The starting design was a 72-residue minibinder that laid three helices against a tail fiber assembly protein. Every structure and every effect on binding described here was computed rather than measured.

Target sequence: MISNKKYADLAAKANAENKVIYKHKNGEYELVDQLTYQTCSYVNSEWIEDATKKAAYQQKIINMNKLTLSNLLDEANNKISILQDAIDLDMQADNEEERIKEWKRYRILLTRIDIKNTNIKFPPKPN

Starting design: MSILKRQVKNFIKGVKKQLKYYQKHSPKPELVKVFKQAIEKAERELKEVKPQDAHALLQRLVFRFEYLSEQL

Predicted structure:
């Protein structure tokens, strides 16, 4: 059994490096990066891609992408609605007709994002 | 605050609730301390992250605290 102090030092290092502590069957500890931990199994002294774990990891990424995209679309819809109301009532300030076009373009780009992409580059938000 | 950074802030609020539960119930005080330290790190990361990088930060934090919760 590793001492509490030695484990705490290892845990501090793992946290600093954004890794996890993996305990091998022989009692040795390894710091493993998060991607390996999430997508692989340790088989025959090797980290081997595990299709089931990889699929679960990818689904978690998709779920987070869906949440972020939903929030960005809600924001865009609200911005466009307010800008349109101002235009409809002749209450526009500073370039609101140009601004609504930019928010509409942004909204279109959001709808074209593939939520399965593990490294989404979100379009820059308009002013 | 950008909507992307607000998502991170809301996630951190949730794990702070988990910390309160673990402080009361977990038999592993040394790991509860590690969990608390990870929250403090996440708060610094939130303060420093640019809005365009906040989604990636959220993903890292979700997996970090999933792992830490499994230990407690």
């Amino acid at each position: 059994m590793i001492s509490n102090k030695k484990y705490a030092d290892l845990a501090a290092k793992a946290n600093a490096e954004n890794k996890v502590i993996y305990k091998h069957k022989n009692g040795e500890y390894e710091l493993v990066d998060q991607l390996t931990y999430q997508t692989c199994s340790y088989v025959n002294s090797e980290w081997i891609e595990d299709a089931t774990k990889k699929a679960a990891y990818q689904q978690k990424i998709i779920n987070m992408n869906k949440l972020t995209l939903s929030n960005l679309l809600d924001e865009a819809n609200n911005k466009i609605s307010i800008l349109q109301d101002a235009i409809d009532l002749d209450m526009q300030a500073d370039n609101e007709e140009e601004r609504i076009k930019e928010w509409k373009r942004y909204r279109i780009l959001l709808t074209r994002i593939d939520i399965k992409n593990t490294n989404i580059k979100f379009p820059p938000k308009p002013n | 605050m950008s909507i992307l950074k607000r998502q991170v802030k809301n996630f951190i609020k949730g794990v702070k609730k988990q910390l309160k539960y673990y402080q009361k119930h977990s038999p592993k005080p040394e790991l509860v301390k590690v969990f608390k330290q990870a929250i403090e790190k996440a708060e610094r990361e939130l303060k420093e992250v640019k809005p365009q990088d906040a989604h990636a930060l959220l993903q890292r934090l979700v997996f970090r605290f999933e792992y830490l919760s499994e230990q407690l």

The binder's third helix supplied most of the interface. Its His55 lay against target Met64, Thr68 and Phe122, its Phe63 nestled beside target Tyr57 and Ile61, and its Tyr67 rested on target Val20 and Tyr37. The first helix met the target around Asn71 and Leu72, while the second ran along target Tyr7, Ala11 and Asn15. This design served as the current lead until a variant outranked it.

In round 1, the substitution F63S was predicted to lose on binding against the current lead. Binder Phe63 had packed among target Gln34, Gln38, Tyr57, Lys60, Ile61 and Met64. Serine gave up that packing and instead made hydrogen bonds to the two glutamines, which were apparently poor compensation for burying a large aromatic ring. Phenylalanine stayed.

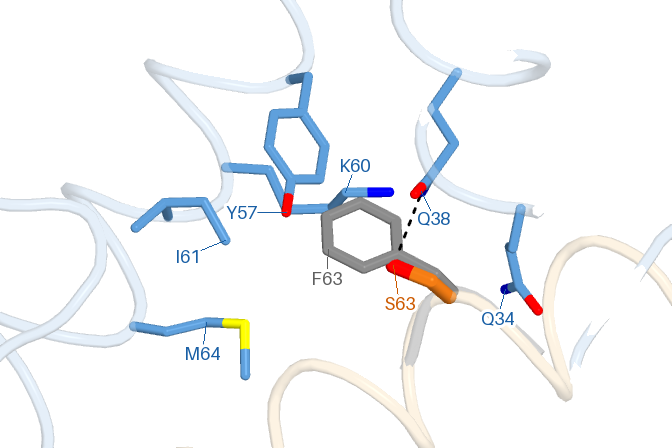
F63S is shown with target Gln34, Gln38, Tyr57 and Ile61, with the old side chain in gray, the new one in orange and target residues in blue. Each close-up shows one of several predicted models, with close polar atoms joined by dashes; the text goes by what most predictions agree on, which may be fewer bonds.

The Q59I variant of round 2, set against the current lead, was a stronger predicted binder. On the third helix, Gln59 had touched target Ile61 and Met64 and hydrogen-bonded to target Asn65. Isoleucine lost the bond but kept both nonpolar neighbors, which suggests that a compact hydrocarbon suited this patch better than an amide. Q59I was carried forward.

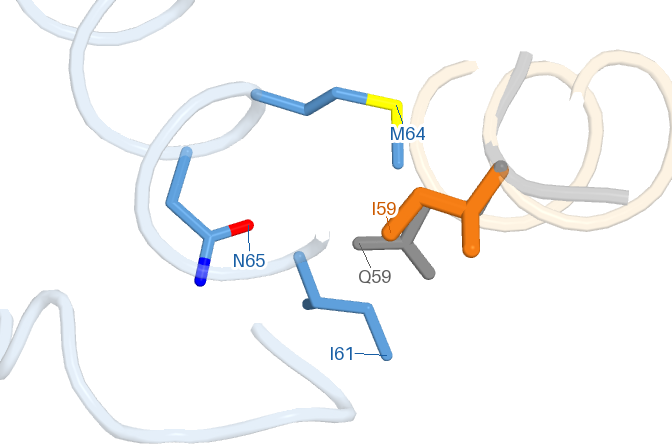
Q59I is shown with target Ile61, Met64 and Asn65.

Round 3 combined L4Y, R60E and E66G, and the computed result was worse than the current lead. On the first helix, Tyr4 kept leucine's contacts with target Leu72 and Phe122, reached Lys125, and added hydrogen bonds to target Tyr106 and the backbone of Pro123. Binder Glu60 bonded to target Asn18. Gly66, however, lost the salt bridge to target Lys60, and glycine also tends to destabilize helices. Those costs may have outweighed the gains, although the substitutions were not separated. None was kept.

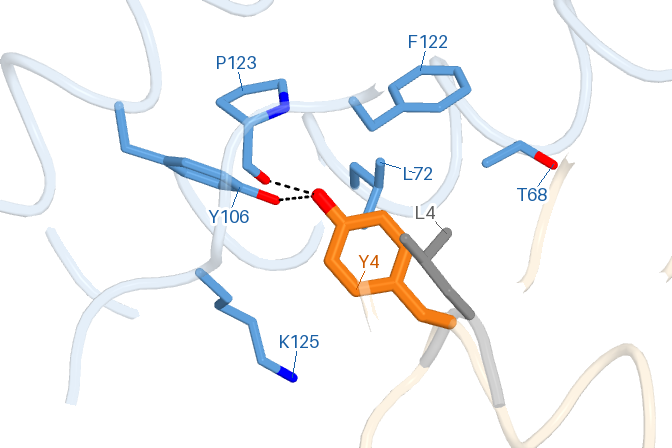
L4Y is shown with target Leu72, Tyr106, Phe122, Pro123 and Lys125.

When I3Y, L4E and R64F were applied in round 4, binding was expected to strengthen. Binder Ile3 had only packed against the target, whereas Tyr3 hydrogen-bonded to target Asn71 while lying against it and Thr68. Binder Glu4 stayed on target Leu72 and formed a salt bridge with Lys125, despite the like charge of target Glu75 nearby. At binder position 64, a hydrogen bond to target Asn18 gave way to packing against Val20. No single substitution could be credited, and all three entered the current lead.

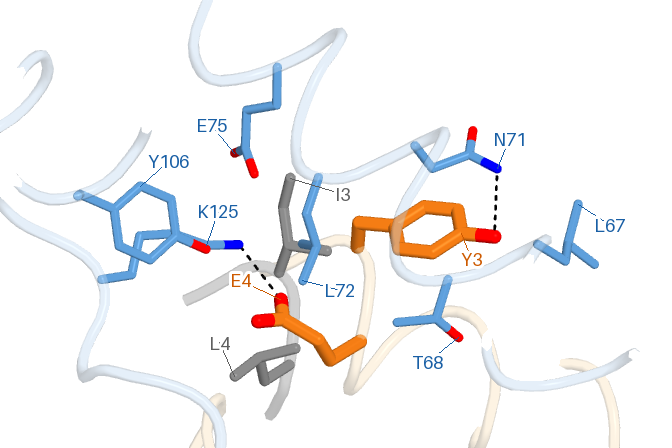
I3Y and L4E are shown with target Thr68, Asn71, Leu72, Glu75 and Lys125.

In round 5, Y3Q, I59M and E66H together were predicted to lose heavily against the current lead. Binder Gln3 still reached target Asn71 but no longer Thr68, and binder Met59 kept the same partners as isoleucine. His66 made no lasting contact, so the salt bridge to target Lys60 disappeared again. That loss plausibly contributed, but its share was unknown, and the variant was set aside.

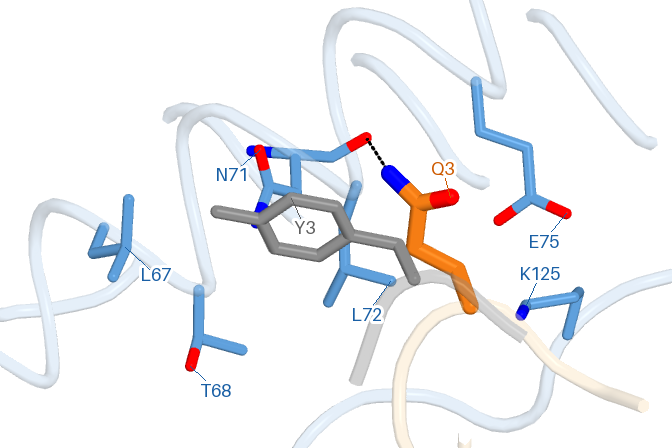
Y3Q is shown with target Thr68, Asn71 and Leu72.

The Y3H, E4W and A38N variant of round 6 was modelled as a far weaker binder than the current lead. Binder His3 lost the tyrosine's hold on target Thr68 and Asn71. Binder Trp4 spread over target Leu72, Phe122 and Lys125 but could not form a salt bridge, while Asn38, on the second helix, settled against target Asn15. The added packing seemingly failed to replace the first helix's polar contacts.

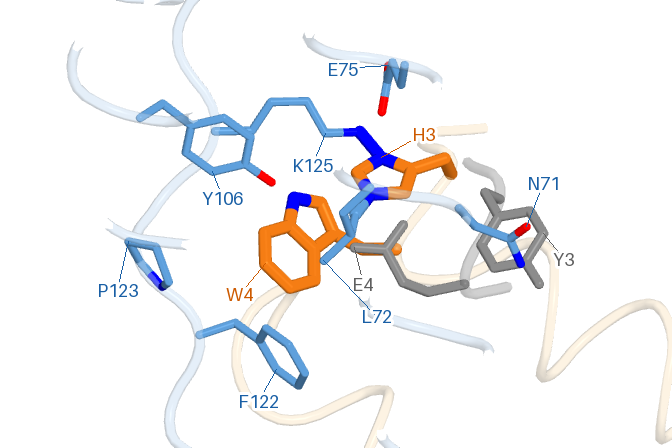
E4W and Y3H are shown with target Asn71, Leu72, Phe122 and Lys125.

Round 7 introduced K41M, I59Y and F64E, and the prediction was far worse than for the current lead. Binder Met41 lost lysine's hydrogen bonds to target Asn15 and Asn18, and binder Glu64 left target Val20. The bulky Tyr59 formed hydrogen bonds with target Met64, Asn65 and Thr68 but abandoned Ile61, and the first helix lost contacts too. Whichever change mattered most, the new hydrogen bonds did not rescue the combination.

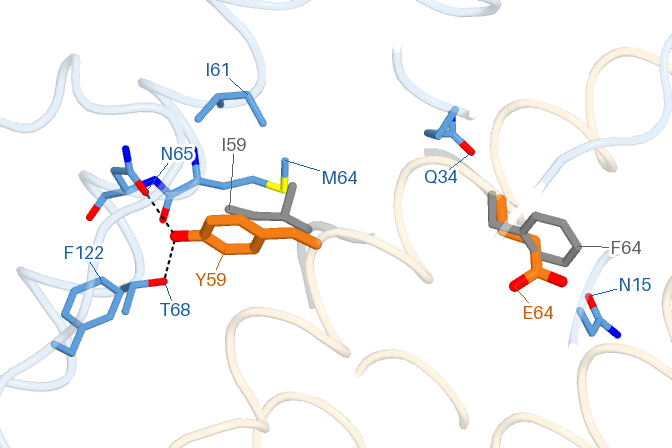
I59Y and F64E are shown with target Asn15, Ile61, Met64, Asn65 and Thr68.

When R60Q was applied in round 8, binding was expected to remain about the same. Glutamine, on the third helix, preserved arginine's hydrogen bond to target Asn18, though not the packing there or the backbone bond to target Gln34. The positive charge therefore appeared dispensable. With no advantage to the change, the current lead kept Arg60.

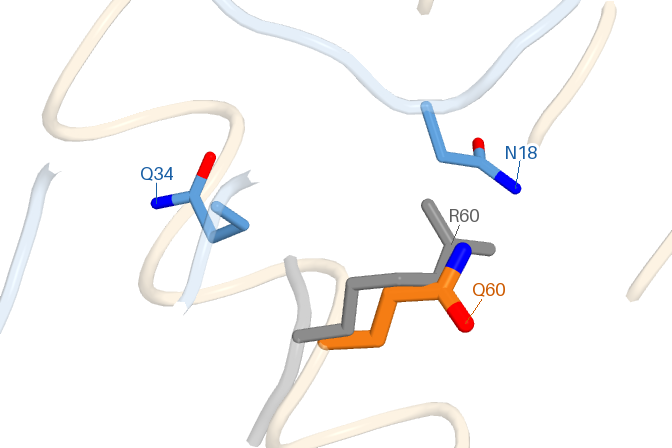
R60Q is shown with target Asn18 and Gln34.

Against the current lead, Y3G in round 9 was predicted to lose on binding. Removing the side chain erased the packing against target Thr68 and Asn71 and the hydrogen bond to the latter. This isolated change supported a useful role for binder Tyr3, which was retained, although glycine may also have loosened the start of the helix.

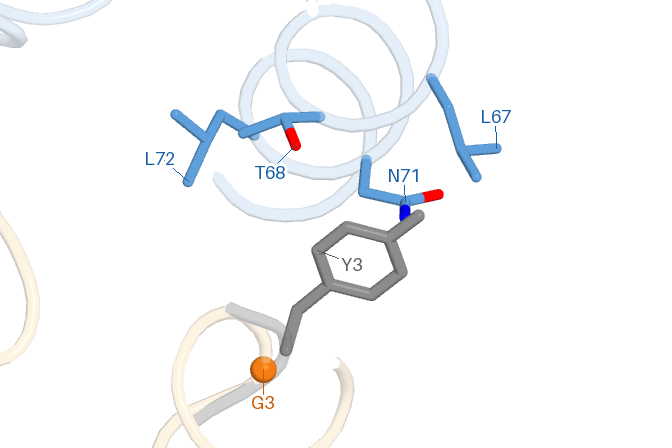
Y3G is shown with target Leu67, Thr68, Asn71 and Leu72.

The Y67W variant of round 10, compared with the current lead, was a stronger binder in the prediction. Like tyrosine, binder Trp67 lay on target Val20, Ile21 and Tyr37 and hydrogen-bonded to the backbone of Ile21. The larger ring may have covered this nonpolar surface more fully while still offering a hydrogen bond donor. The second helix also gained contact with target Ala8 and Ala12. Y67W was carried forward.

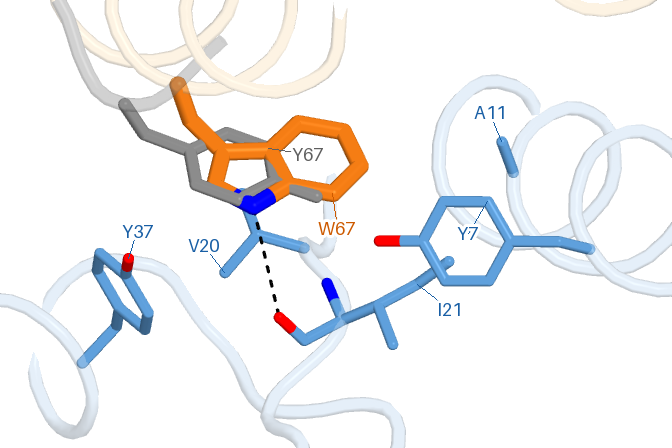
Y67W is shown with target Val20, Ile21 and Tyr37.

Round 11 tested A38K, and the computed binding was worse than that of the current lead. Binder Ala38 had only grazed target Asn15, and lysine hydrogen-bonded to it. However, binder Lys41 and Arg60 both lost their bonds to target Asn18, so another long, positive side chain may have disturbed its neighbors. Alanine stayed.

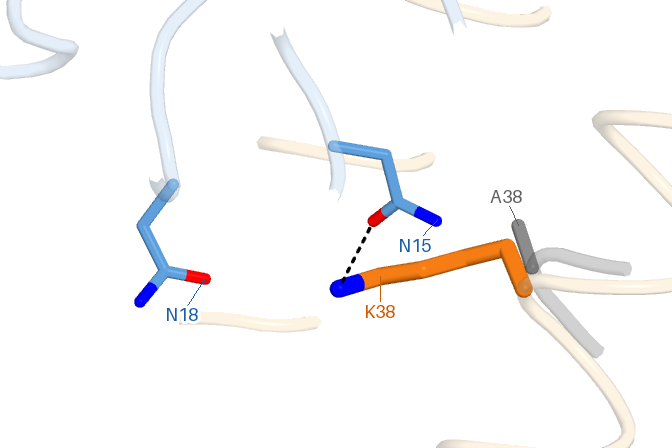
A38K is shown with target Asn15 and Asn18.

When F63Q was applied in round 12, binding was expected to weaken sharply. Glutamine left the ring's site around target Tyr57 and Ile61 and touched target Val20 instead. The whole binder shifted, and its first helix lost the salt bridge to target Lys125 and a hydrogen bond to Thr68. Together with the serine result, this suggested that binder Phe63 was an anchor for which smaller polar residues were poor replacements.

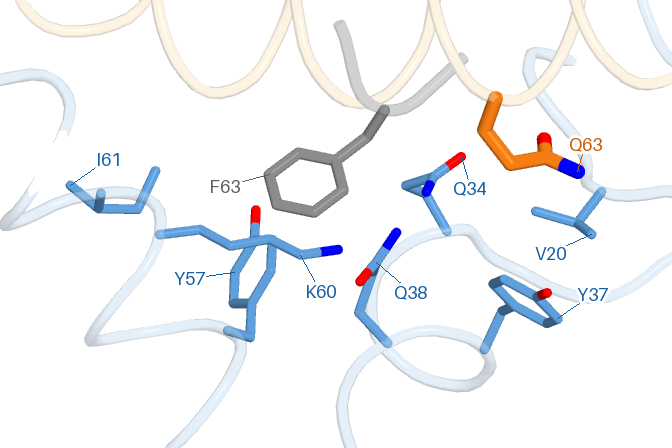
F63Q is shown with target Val20, Gln34, Gln38, Tyr57, Lys60 and Ile61.

In round 13, E70L was predicted to tie with the current lead. Near the end of the third helix, Glu70 had merely brushed target Tyr37, and leucine found no stable partner. The position seemed too peripheral to matter much, and glutamate was kept.

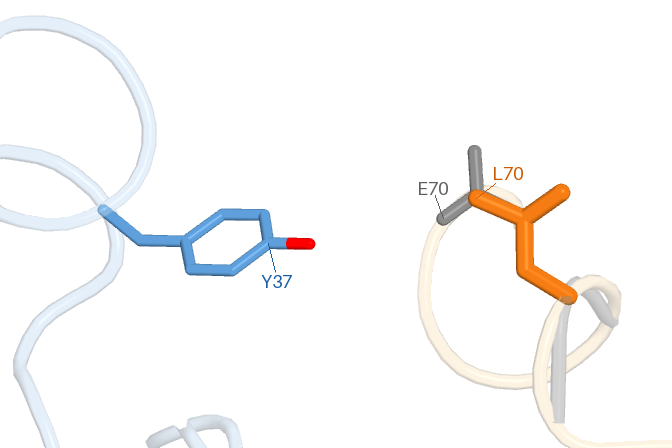
E70L is shown with target Tyr37.

The R60H variant of round 14 was modelled as roughly equivalent to the current lead. Histidine stayed against target Asn18 without arginine's hydrogen bond. Since glutamine had kept the bond and lost the packing with a similar result, neither interaction appeared essential by itself. Binder Arg60 remained.

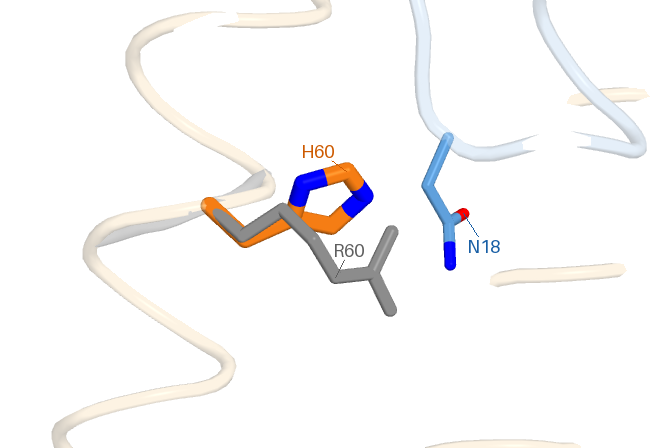
R60H is shown with target Asn18.

Round 15 examined I59F, whose predicted binding was far worse than that of the current lead. Phenylalanine touched target Ile61 and Met64 just as isoleucine had, so its own partners did not explain the drop. Elsewhere, binder Gln52 parted from target Phe122 and Pro124, and binder Phe63 from target Gln34. The ring may have been too bulky to let the third helix sit closely.

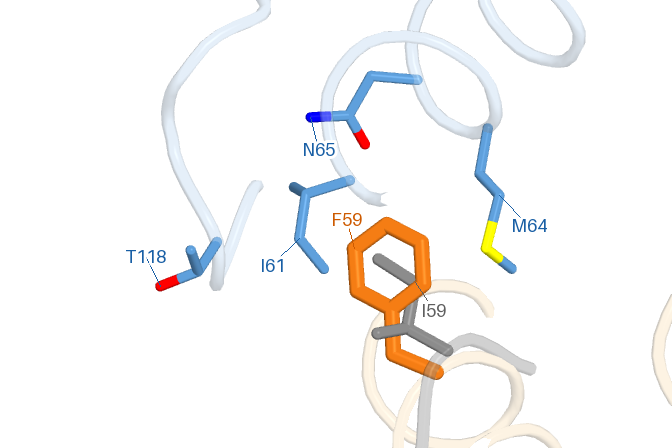
I59F is shown with target Ile61, Met64 and Asn65.

When K50R, H55Q and I59Q were applied in round 16, binding was expected to weaken. Binder position 50, in a loop, made no persistent target contact with either residue. Binder Gln55 kept histidine's hydrogen bonds to target Asn65 and Thr68 but traded packing against Met64 for a bond to its backbone. Binder Gln59 regained its bond to target Asn65. Glutamine there had already ranked below isoleucine, making that reversal a likely contributor. None of the three was adopted.

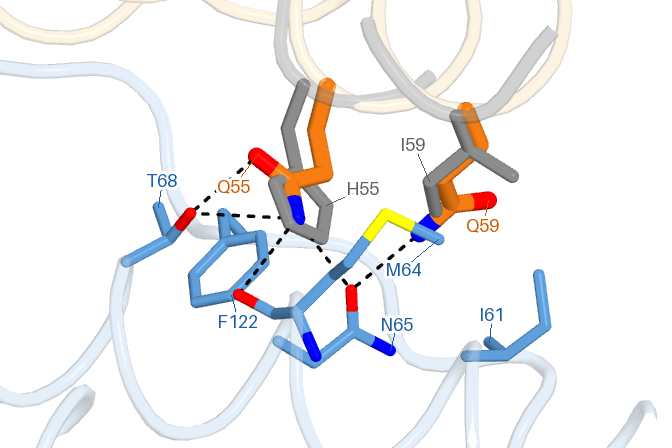
H55Q and I59Q are shown with target Ile61, Met64, Asn65, Thr68 and Phe122.

Against the current lead, A38G in round 17 gave a predicted tie. Glycine, like alanine, scarcely reached target Asn15, so the methyl group appeared to add little to the interface. Binder Ala38 was left in place.

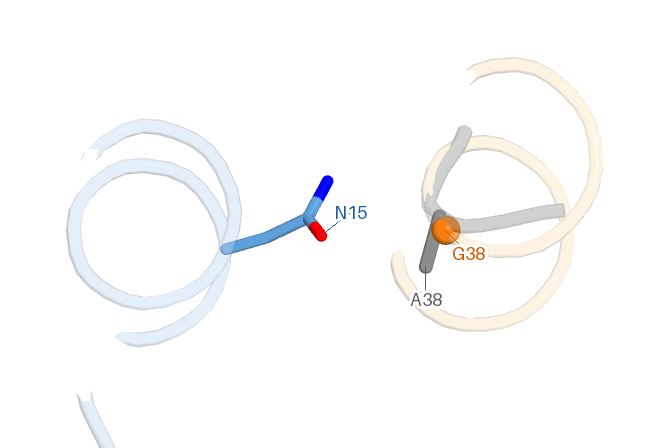
A38G is shown with target Asn15.

The best design overall was the round 10 variant, which carried I3Y, L4E, Q59I, R64F and Y67W and was predicted to bind far better than the start, with a confidently modelled interface.

Final design: MSYEKRQVKNFIKGVKKQLKYYQKHSPKPELVKVFKQAIEKAERELKEVKPQDAHALLIRLVFFFEWLSEQL

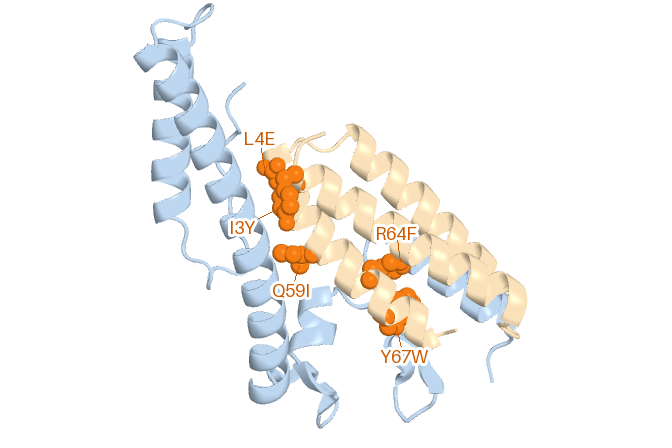
The final complex is shown with the target in pale blue, the binder in pale orange and the side chains that differ from the start as orange spheres.

For this target, the predictions favor a third helix with nonpolar side chains of well-matched size. Single substitutions support phenylalanine at binder position 63 beside target Tyr57 and Ile61, compact isoleucine at 59 against target Ile61 and Met64, and tryptophan at 67 over target Val20, Ile21 and Tyr37. On the first helix, they favor tyrosine over glycine at position 3, facing target Asn71.

Around this core, the favored designs pair binder Glu4 with target Lys125, Glu66 with target Lys60, His55 with target Asn65 and Thr68, and Lys41 with target Asn15 and Asn18. These positions, like binder Phe64, were varied only in combination, so their individual worth is less certain. Binder position 60 tolerates glutamine or histidine, 70 tolerates leucine, and 38 fares best when small. The predictions argue against smaller polar residues at 63, aromatic bulk at 59, and new hydrogen bonds bought at the expense of core packing.